Engineer: The target is a PRC-barrel domain-containing protein from Nitrososphaerota: MDWKEISNSKKVVRASDQRLCGNVFAEYNENIIVIQGVEIKSREYMIPKSKVDHYDGKEVYLSIPYDKLSEFDF

The starting antibody Fv, numbered sequentially along each chain, is: VH: EVQLVQSGAEVKKPGASVKVSCKASGFTFTKSFMHWVRQRPGQGLEWIGWIYLRLGFIMFDPKFQGKARITVDASISTAYLELSRLRSDDTAVYYCSREGLEYWGQGTLVTVSS VL: AVVMTQTPLSLPVTLGQPASISCKSSQSLLLSDGEYDLNWFQQRPGQSPKRLIYLGAKRSSGVPDRFSGSGSGTDFTLKISRVEAEDLGVYYCWQVSNLLGTFGQGTKLEIK

Here is the predicted structure of the unmutated complex.
């Protein structure tokens, strides 16, 4: 998985239930930094790479449902 | 009380660099974005870029890519905008702003003339 | 990048009368929760900009209720129900929903 391309292109991230999680901003060791929303309403997540299910060339899909994202709030 | 206080006016020659500071008080410095915006004489507002202060992520308008730099010194709650290879059309007031552009610095006039 | 187009660029007004400023975006500003990332700013001569409206229609703290924002999709409007002398200045729309911010060109509100 080409994390440099994914983060440089700010690829979209979706939860296992297909809900929008935001965009990949960076790779940081064994994690990815995902930011959801505009500045006023943004949420920031540090998601382990182990929670990424796949990348289809357009979007990143997580193995966790959307309602679990708060566990990765940082 | 929330404040953004910027450094004083600068006069520069073409080809020089300038570094404008923006000191924040009354904020949790690392919890938000900071924007830089300029306004050339008699013209509208131009967005330069933002920094996400917590992790140092930076985005620029393409026309400032390679011309502008944003840095921070979190120990003194201060961000910096540096512009290189100044031209006369870089003459402007430069603003910092935070919290969805709710809070603005007082502006810093940078004059570039031969 | 998202282009923000304001009309008119100059708006002569009579005090006590309504005023209306249009902002059109080249892309939808719709957010995932149904609000719009469209913001309005006022700049009086010699002053820093002041935010009036955010998220399409919310007034910032201390902004009089004669200011209102409306619109959807790509078409947005700032209205002043009764113009006062303190409202003279330049008005800008703004968005950052696609990670890159853009201002409109500005609309100068001035006395006829």

Analyst: All structures and effects on binding here are computed by a model, not measured.

Engineer: What do light-chain E35Y and L99E do? In CDR-L1, Glu35 forms a salt bridge with target Lys41, while Leu99 in CDR-L3 rests against target Lys10 and Phe25.

Analyst: Predicted affinity is about the same, so the starting design remains the running best. Light-chain Glu99 pairs with target Lys10, but light-chain positions 33 and 35 lose their salt bridges to target Lys41. The gain and losses may cancel.

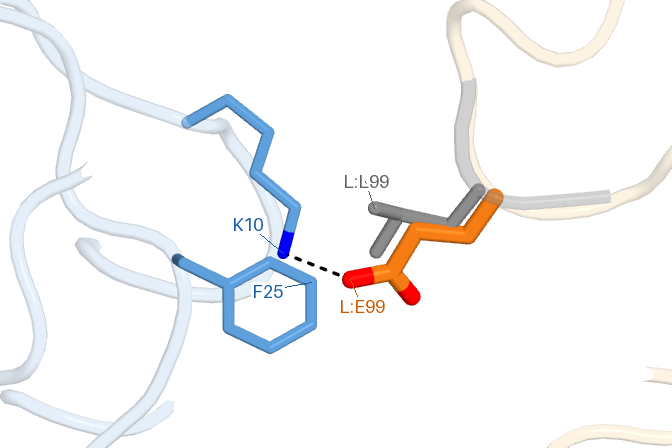
Light-chain L99E near target Lys10 and Phe25, with the old binder overlaid on the new pose (old side chain gray, new orange, target blue). Throughout, dashed lines are the polar contacts of just the one model drawn; some don't hold up in repeat predictions, and the text doesn't count them.

Engineer: How about heavy-chain F33Y, Y52S and G56L with light-chain S97F? Phe33 in CDR-H1 touches target Glu39, and Tyr52 in CDR-H2 touches target Ile35 and Glu44. Gly56 has no stable contact, and Ser97 grazes target Val38.

Analyst: The calculation disfavors this variant, and it is dropped. No reliable pose emerges. Serine might leave a gap where the tyrosine ring sat, but the mutations cannot be separated.

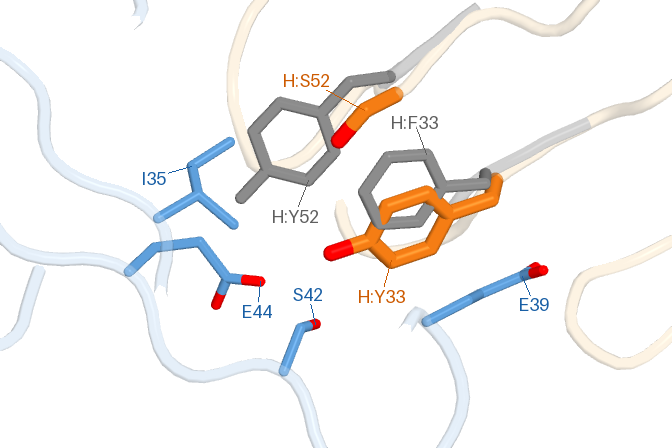
Heavy-chain F33Y and Y52S overlaid on the earlier pose, near target Ile35, Glu39 and Glu44.

Engineer: And heavy-chain L55I alone? This CDR-H2 leucine lies against target Ile33 and Phe74.

Analyst: It is predicted to impair binding, so leucine stays. The pose becomes uncertain. Isoleucine is similarly hydrophobic but branches closer to the backbone, which may suit this loop poorly.

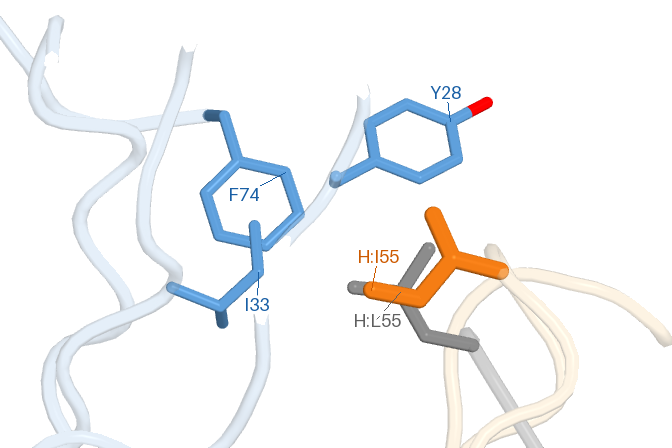
Heavy-chain L55I beside target Tyr28, Ile33 and Phe74.

Engineer: What about heavy-chain F33L and Y52F, at the rings touching target Glu39, Ile35 and Glu44?

Analyst: Predicted affinity is far lower, and both are discarded. The model finds no dependable pose. Losing the ring at heavy-chain 33 could matter, though the hydroxyl at 52 disappears at the same time.

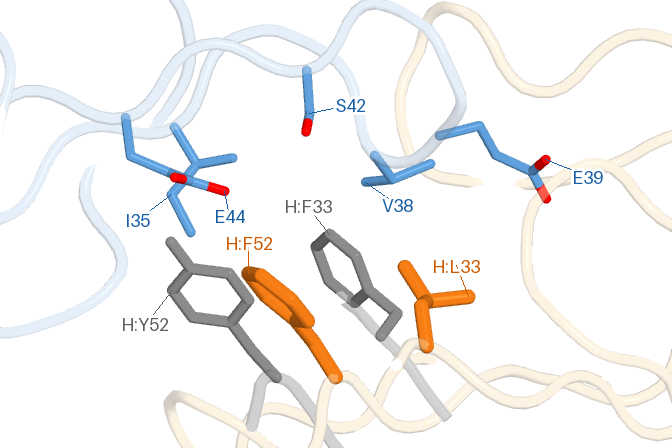
Heavy-chain F33L and Y52F near target Ile35, Glu39 and Glu44.

Engineer: Take heavy-chain G100K with light-chain L55D. The backbone of Gly100 in CDR-H3 hydrogen-bonds to target Glu39, and Leu55 in CDR-L2 leans on target Lys41.

Analyst: The pair is expected to hurt badly and is set aside. The charges look complementary, yet no convincing pose results. Perhaps a lysine does not fit where glycine approaches the target so closely.

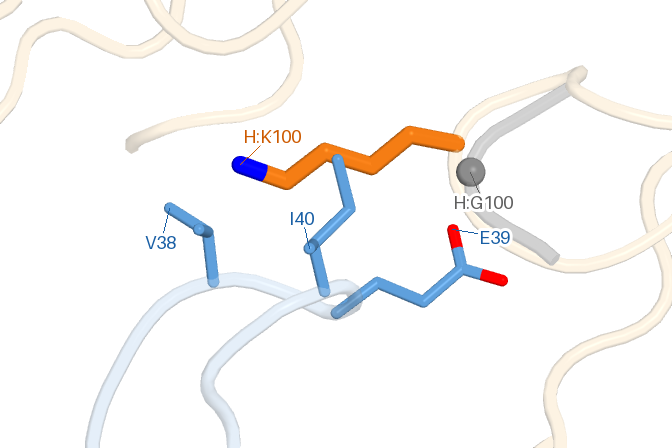
Heavy-chain G100K overlaid on the earlier pose, beside target Val38, Glu39 and Ile40.

Engineer: Suppose we combine heavy-chain R54L and F57P with light-chain Y54L and L99N. In CDR-H2, Arg54 hydrogen-bonds to the backbone of target Phe74, and Phe57 covers target Phe25, Ala26 and Ile33. Framework Tyr54 touches target Ile40, and Leu99 touches target Lys10 and Phe25.

Analyst: By the model, this variant is less likely to bind, so the running best stands. Its placement is unresolved. Proline may strip cover from the hydrophobic patch and constrain the loop, though any of the mutations could contribute.

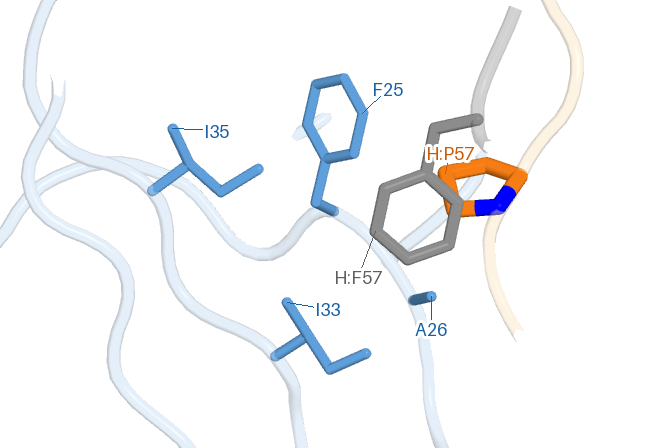
Heavy-chain F57P near target Phe25, Ala26, Ile33 and Ile35.

Engineer: What happens with heavy-chain L55G and light-chain E35R, L55Y and S97I? The old residues meet target Ile33 and Phe74, pair with Lys41, lean on Lys41 and graze Val38, respectively.

Analyst: The calculation is roughly indifferent, and nothing is kept. The pose shifts: light-chain Tyr55 reaches target Ile40, while the other new residues make no lasting contact. Heavy-chain Lys31 now engages target Ser42, Glu44 and Phe74, possibly offsetting lost hydrogen bonds to target Glu39 and Phe74.

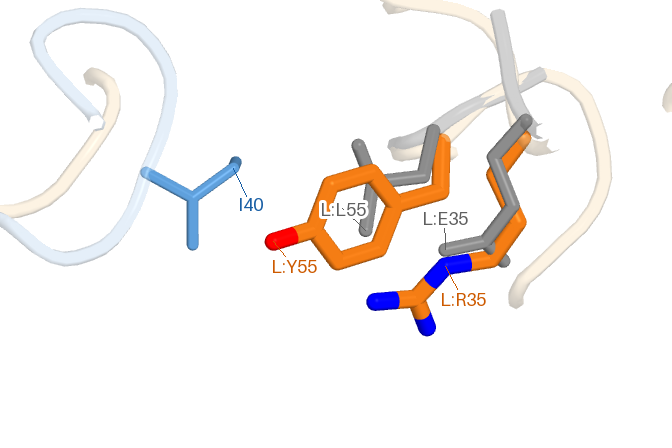
Light-chain L55Y and E35R with target Ile40, the old binder overlaid on the new pose.

Engineer: And light-chain Y54P alone, at the framework tyrosine against target Ile40?

Analyst: It is predicted to improve binding and becomes the running best. Proline makes no stable contact here, but light-chain Val96 now meets target Val38. Removing the bulky ring may let the target's loop settle differently.

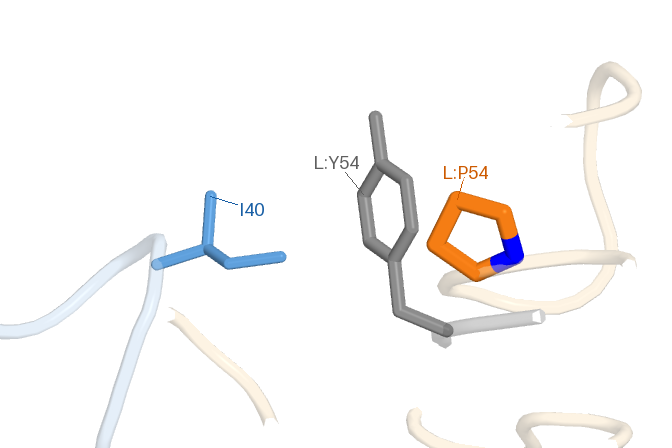
Light-chain Y54P beside target Ile40.

Engineer: How do heavy-chain F33E and R54Y fare? Phe33 now touches target Val38, Glu39 and Ser42. Arg54 pairs with target Glu44 and hydrogen-bonds to the backbone of target Phe74.

Analyst: They are strongly disfavored by the calculation and dropped. No credible pose remains. Adding a negative charge and removing a positive one near the target's glutamates plausibly causes repulsion.

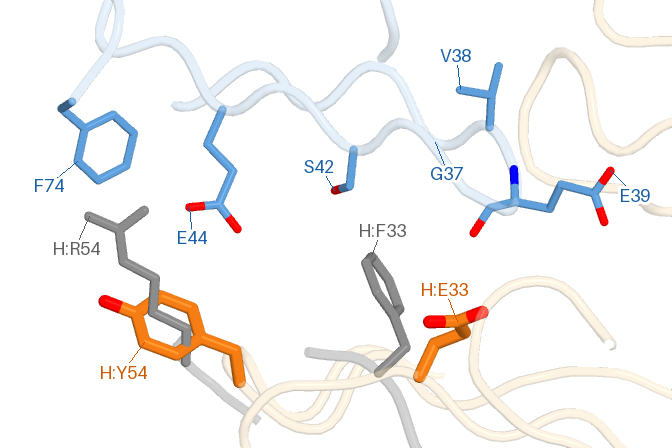
Heavy-chain F33E and R54Y near target Val38, Glu39, Glu44 and Phe74.

Engineer: What about heavy-chain F33Y with light-chain S97F, on their own? Phe33 has those same partners, and Ser97 has no consistent one.

Analyst: Predicted affinity is higher, making this the running best. Heavy-chain Tyr33 retains contact with target Val38 and Ser42 and hydrogen-bonds to Glu44. Light-chain Phe97 reaches target Leu20, and light-chain Ser32 engages target Arg19 and Tyr66. These gains seem to outweigh heavy-chain His35 losing target Glu39. Both mutations appeared in an earlier disfavored variant, so its other mutations or its background probably explain that result.

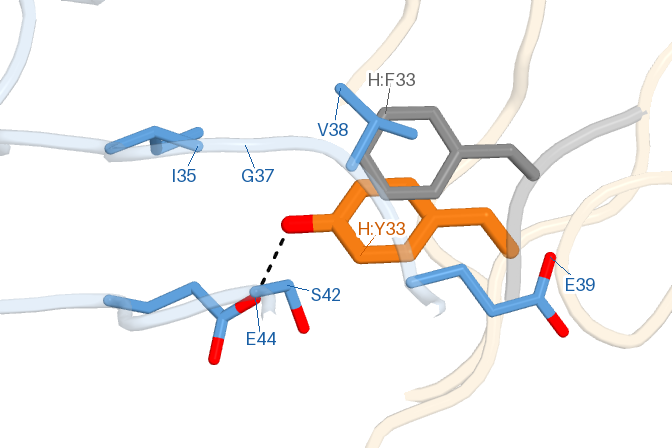
Heavy-chain F33Y near target Val38, Glu39, Ser42 and Glu44.

Engineer: Consider light-chain L31E and E35D in CDR-L1. Leu31 now has no stable contact, and Glu35 pairs with target Lys41.

Analyst: Together they are expected to help, and both join the running best. Light-chain Asp35 keeps the salt bridge, while light-chain Glu31 only brushes target Gln36 and Gly37. Extra negative charge near the lysine may be useful, but the contacts explain little.

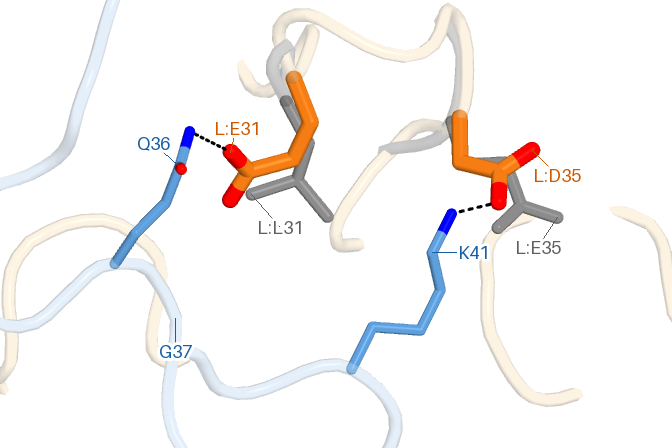
Light-chain L31E and E35D near target Gln36, Gly37 and Lys41.

Engineer: And heavy-chain F57L with light-chain V96G? Phe57 spans target Phe25, Ile33 and Phe74, while Val96 in CDR-L3 touches target Val38.

Analyst: This variant is much less likely to bind, by the model, and is discarded. Light-chain Gly96 gains a backbone hydrogen bond with target Val38, but heavy-chain Leu57 no longer reaches target Phe74. Both side chains shrink, so lost packing may be responsible.

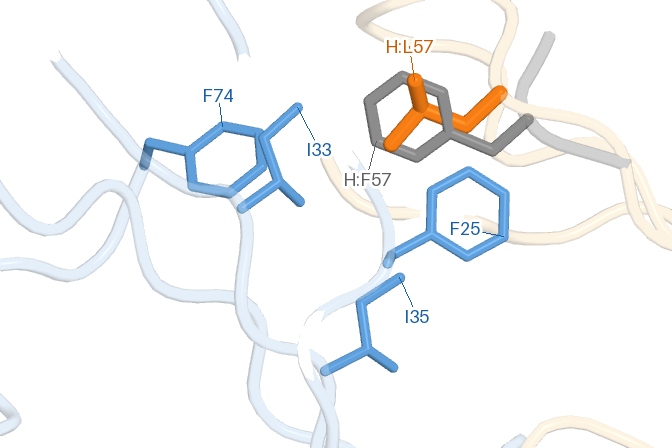
Heavy-chain F57L near target Phe25, Ile33 and Phe74.

Engineer: What of heavy-chain G100H with light-chain E31H, D35E and P54F? Gly100 hydrogen-bonds to target Glu39 and Asp35 pairs with target Lys41. Glu31 skims target Gln36 and Gly37, and Pro54 skims target Ile40.

Analyst: The set is predicted to impair binding and is not kept. Heavy-chain His100 preserves the backbone bond and touches target Ile40, which light-chain Phe54 only skims. Light-chain His31 and Glu35 both contact target Lys41. However, hydrogen bonds from heavy-chain Tyr33 to target Glu44 and light-chain Ser32 to target Arg19 vanish, suggesting that added bulk disturbs the fit.

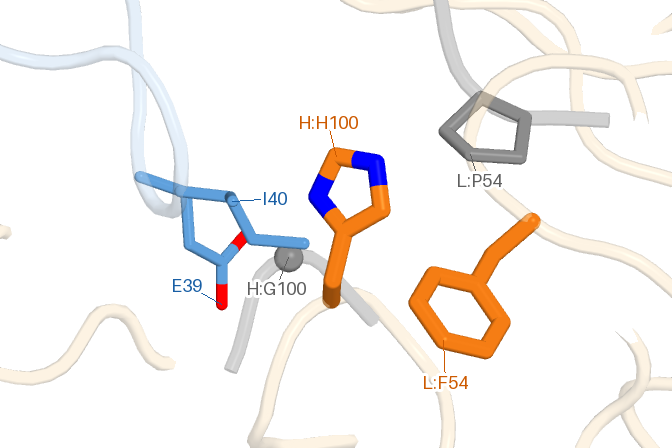
Heavy-chain G100H and light-chain P54F beside target Glu39 and Ile40.

Engineer: What does heavy-chain F57L do alone, at the ring spanning target Phe25, Ile33 and Phe74?

Analyst: Predicted affinity is lower, so phenylalanine stays. Leucine holds only target Phe25 and seems too small to cover the patch. The drop was larger with light-chain V96G, suggesting that glycine also carries a cost in that pairing.

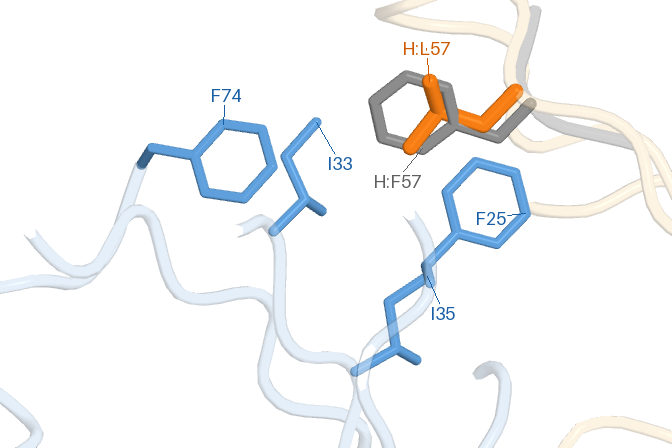
Heavy-chain F57L with target Phe25, Ile33, Ile35 and Phe74.

Engineer: How about light-chain D33S and N98D? Asp33 in CDR-L1 pairs with target Lys41, and Asn98 in CDR-L3 touches target Asn23.

Analyst: They are expected to hurt, leaving the running best unchanged. Light-chain Ser33 has no stable partner, and light-chain Asp98 hardly reaches target Asn23. The missing salt bridge is a plausible cause, though it is not isolated.

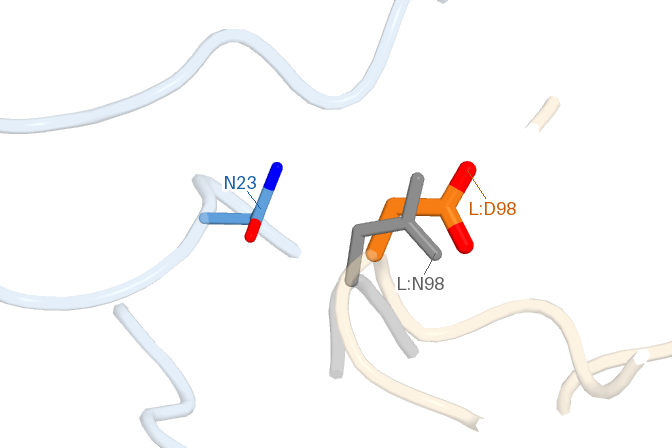
Light-chain N98D beside target Asn23.

Engineer: Take heavy-chain Y52L and L55H with light-chain D37Y and V96G. Tyr52 touches target Glu44, Leu55 target Phe74, and Val96 target Val38. Asp37 in CDR-L1 has no regular contact.

Analyst: The calculation favors this variant, which becomes the running best. Heavy-chain Leu52 and His55 keep the same partners. Light-chain Tyr37 lies along target Gln36, Gly37, Glu39 and Lys41, hydrogen-bonding to the lysine's backbone. Light-chain Gly96 hydrogen-bonds to target Val38 and Glu39, heavy-chain His35 to target Val38, and light-chain Glu31 pairs with target Lys41.

Heavy-chain Arg54 and Gly100 lose their hydrogen bonds, but a closer fit around the target's loop may more than compensate. No single mutation can take the credit, and the glycine's value seems to depend on its companions.

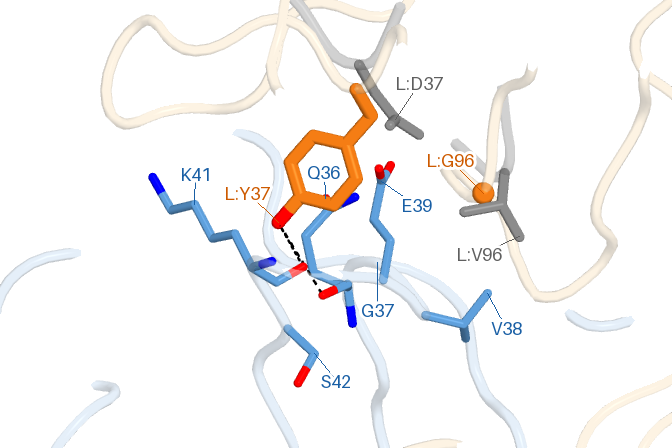
Light-chain D37Y and V96G along target Gln36, Gly37, Val38, Glu39 and Lys41.

Engineer: And heavy-chain W50F and F57Y with light-chain N39Y and G96A? Trp50 in CDR-H2 touches target Phe25 and Val38, and Phe57 covers its hydrophobic patch. Asn39 in CDR-L1 hydrogen-bonds to target Glu39, and Gly96 to target Val38 and Glu39.

Analyst: Predicted affinity falls sharply, and the variant is dropped. There is no trustworthy pose to inspect. The larger light-chain residues may crowd the target's loop, while the heavy-chain mutations could disturb packing around target Phe25.

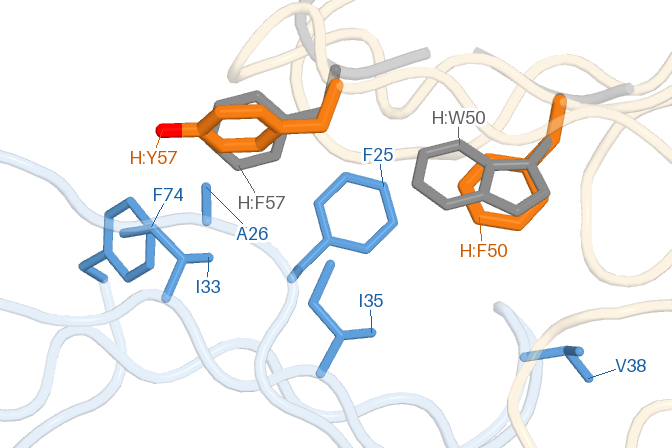
Heavy-chain W50F and F57Y near target Phe25, Ile33, Val38 and Phe74.

Engineer: What about heavy-chain F57V with light-chain E31W, S32Y and L55F? Phe57 covers the same patch, and Glu31 pairs with target Lys41. Ser32 hydrogen-bonds to target Arg19 and Leu20 and touches Tyr66, while Leu55 meets target Ile40 and Lys41.

Analyst: This is expected to hurt greatly and is not adopted. The model cannot place it with confidence. Valine probably covers too little of the patch, and the large rings may clash where smaller, mostly polar residues fitted.

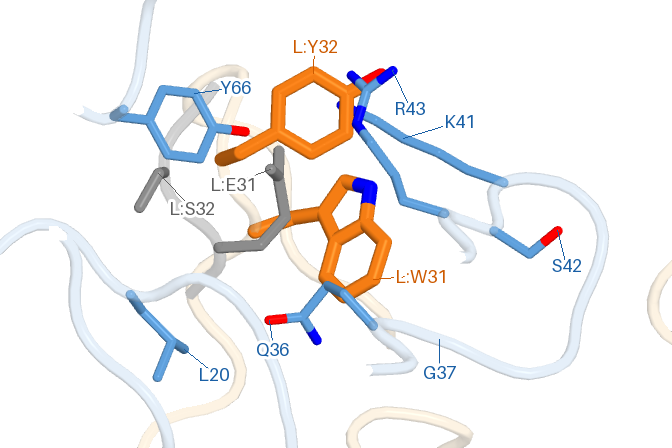
Light-chain E31W and S32Y overlaid on the earlier pose, near target Leu20, Lys41 and Tyr66.

Engineer: Which design comes out best overall?

Analyst: The one with heavy-chain F33Y, Y52L and L55H and light-chain L31E, E35D, D37Y, Y54P, V96G and S97F. The calculation favors it far above the start and gives a confident interface.

Its sequence is: VH: EVQLVQSGAEVKKPGASVKVSCKASGFTFTKSYMHWVRQRPGQGLEWIGWILLRHGFIMFDPKFQGKARITVDASISTAYLELSRLRSDDTAVYYCSREGLEYWGQGTLVTVSS VL: AVVMTQTPLSLPVTLGQPASISCKSSQSLLESDGDYYLNWFQQRPGQSPKRLIPLGAKRSSGVPDRFSGSGSGTDFTLKISRVEAEDLGVYYCWQGFNLLGTFGQGTKLEIK

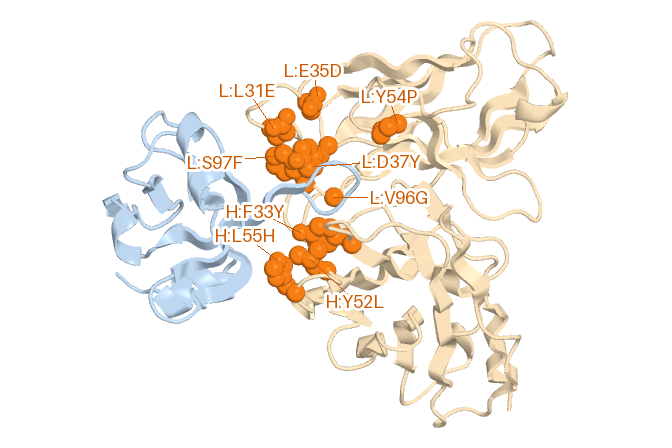
The whole final complex, with the target pale blue, the binder pale orange and side chains that differ from the start as orange spheres.

Engineer: What does this target want from a binder?

Analyst: The predictions favor a close fit around the target's Gly37 to Lys41 loop. Light-chain Tyr37 lies along it, while light-chain Asn39 and Gly96 and heavy-chain His35 supply hydrogen bonds. Acidic residues at light-chain 31, 33 and 35 surround target Lys41, and the small light-chain Ser32 fits by target Arg19 and Tyr66.

They also favor aromatic cover on hydrophobic surfaces: heavy-chain Phe57 over target Phe25, Ile33 and Phe74, heavy-chain Trp50 on target Phe25 and Val38, and light-chain Phe97 on target Leu20. At heavy-chain 33, tyrosine combines packing with a hydrogen bond to target Glu44. At light-chain 54, proline is preferred to tyrosine.

The clearest things to avoid, as predicted by single mutations, are shrinking heavy-chain Phe57 and placing isoleucine at heavy-chain 55. Combined mutations also argue, less firmly, against negative charge at heavy-chain 33, losing light-chain Asp33, and adding bulk at heavy-chain 100 or light-chain 32.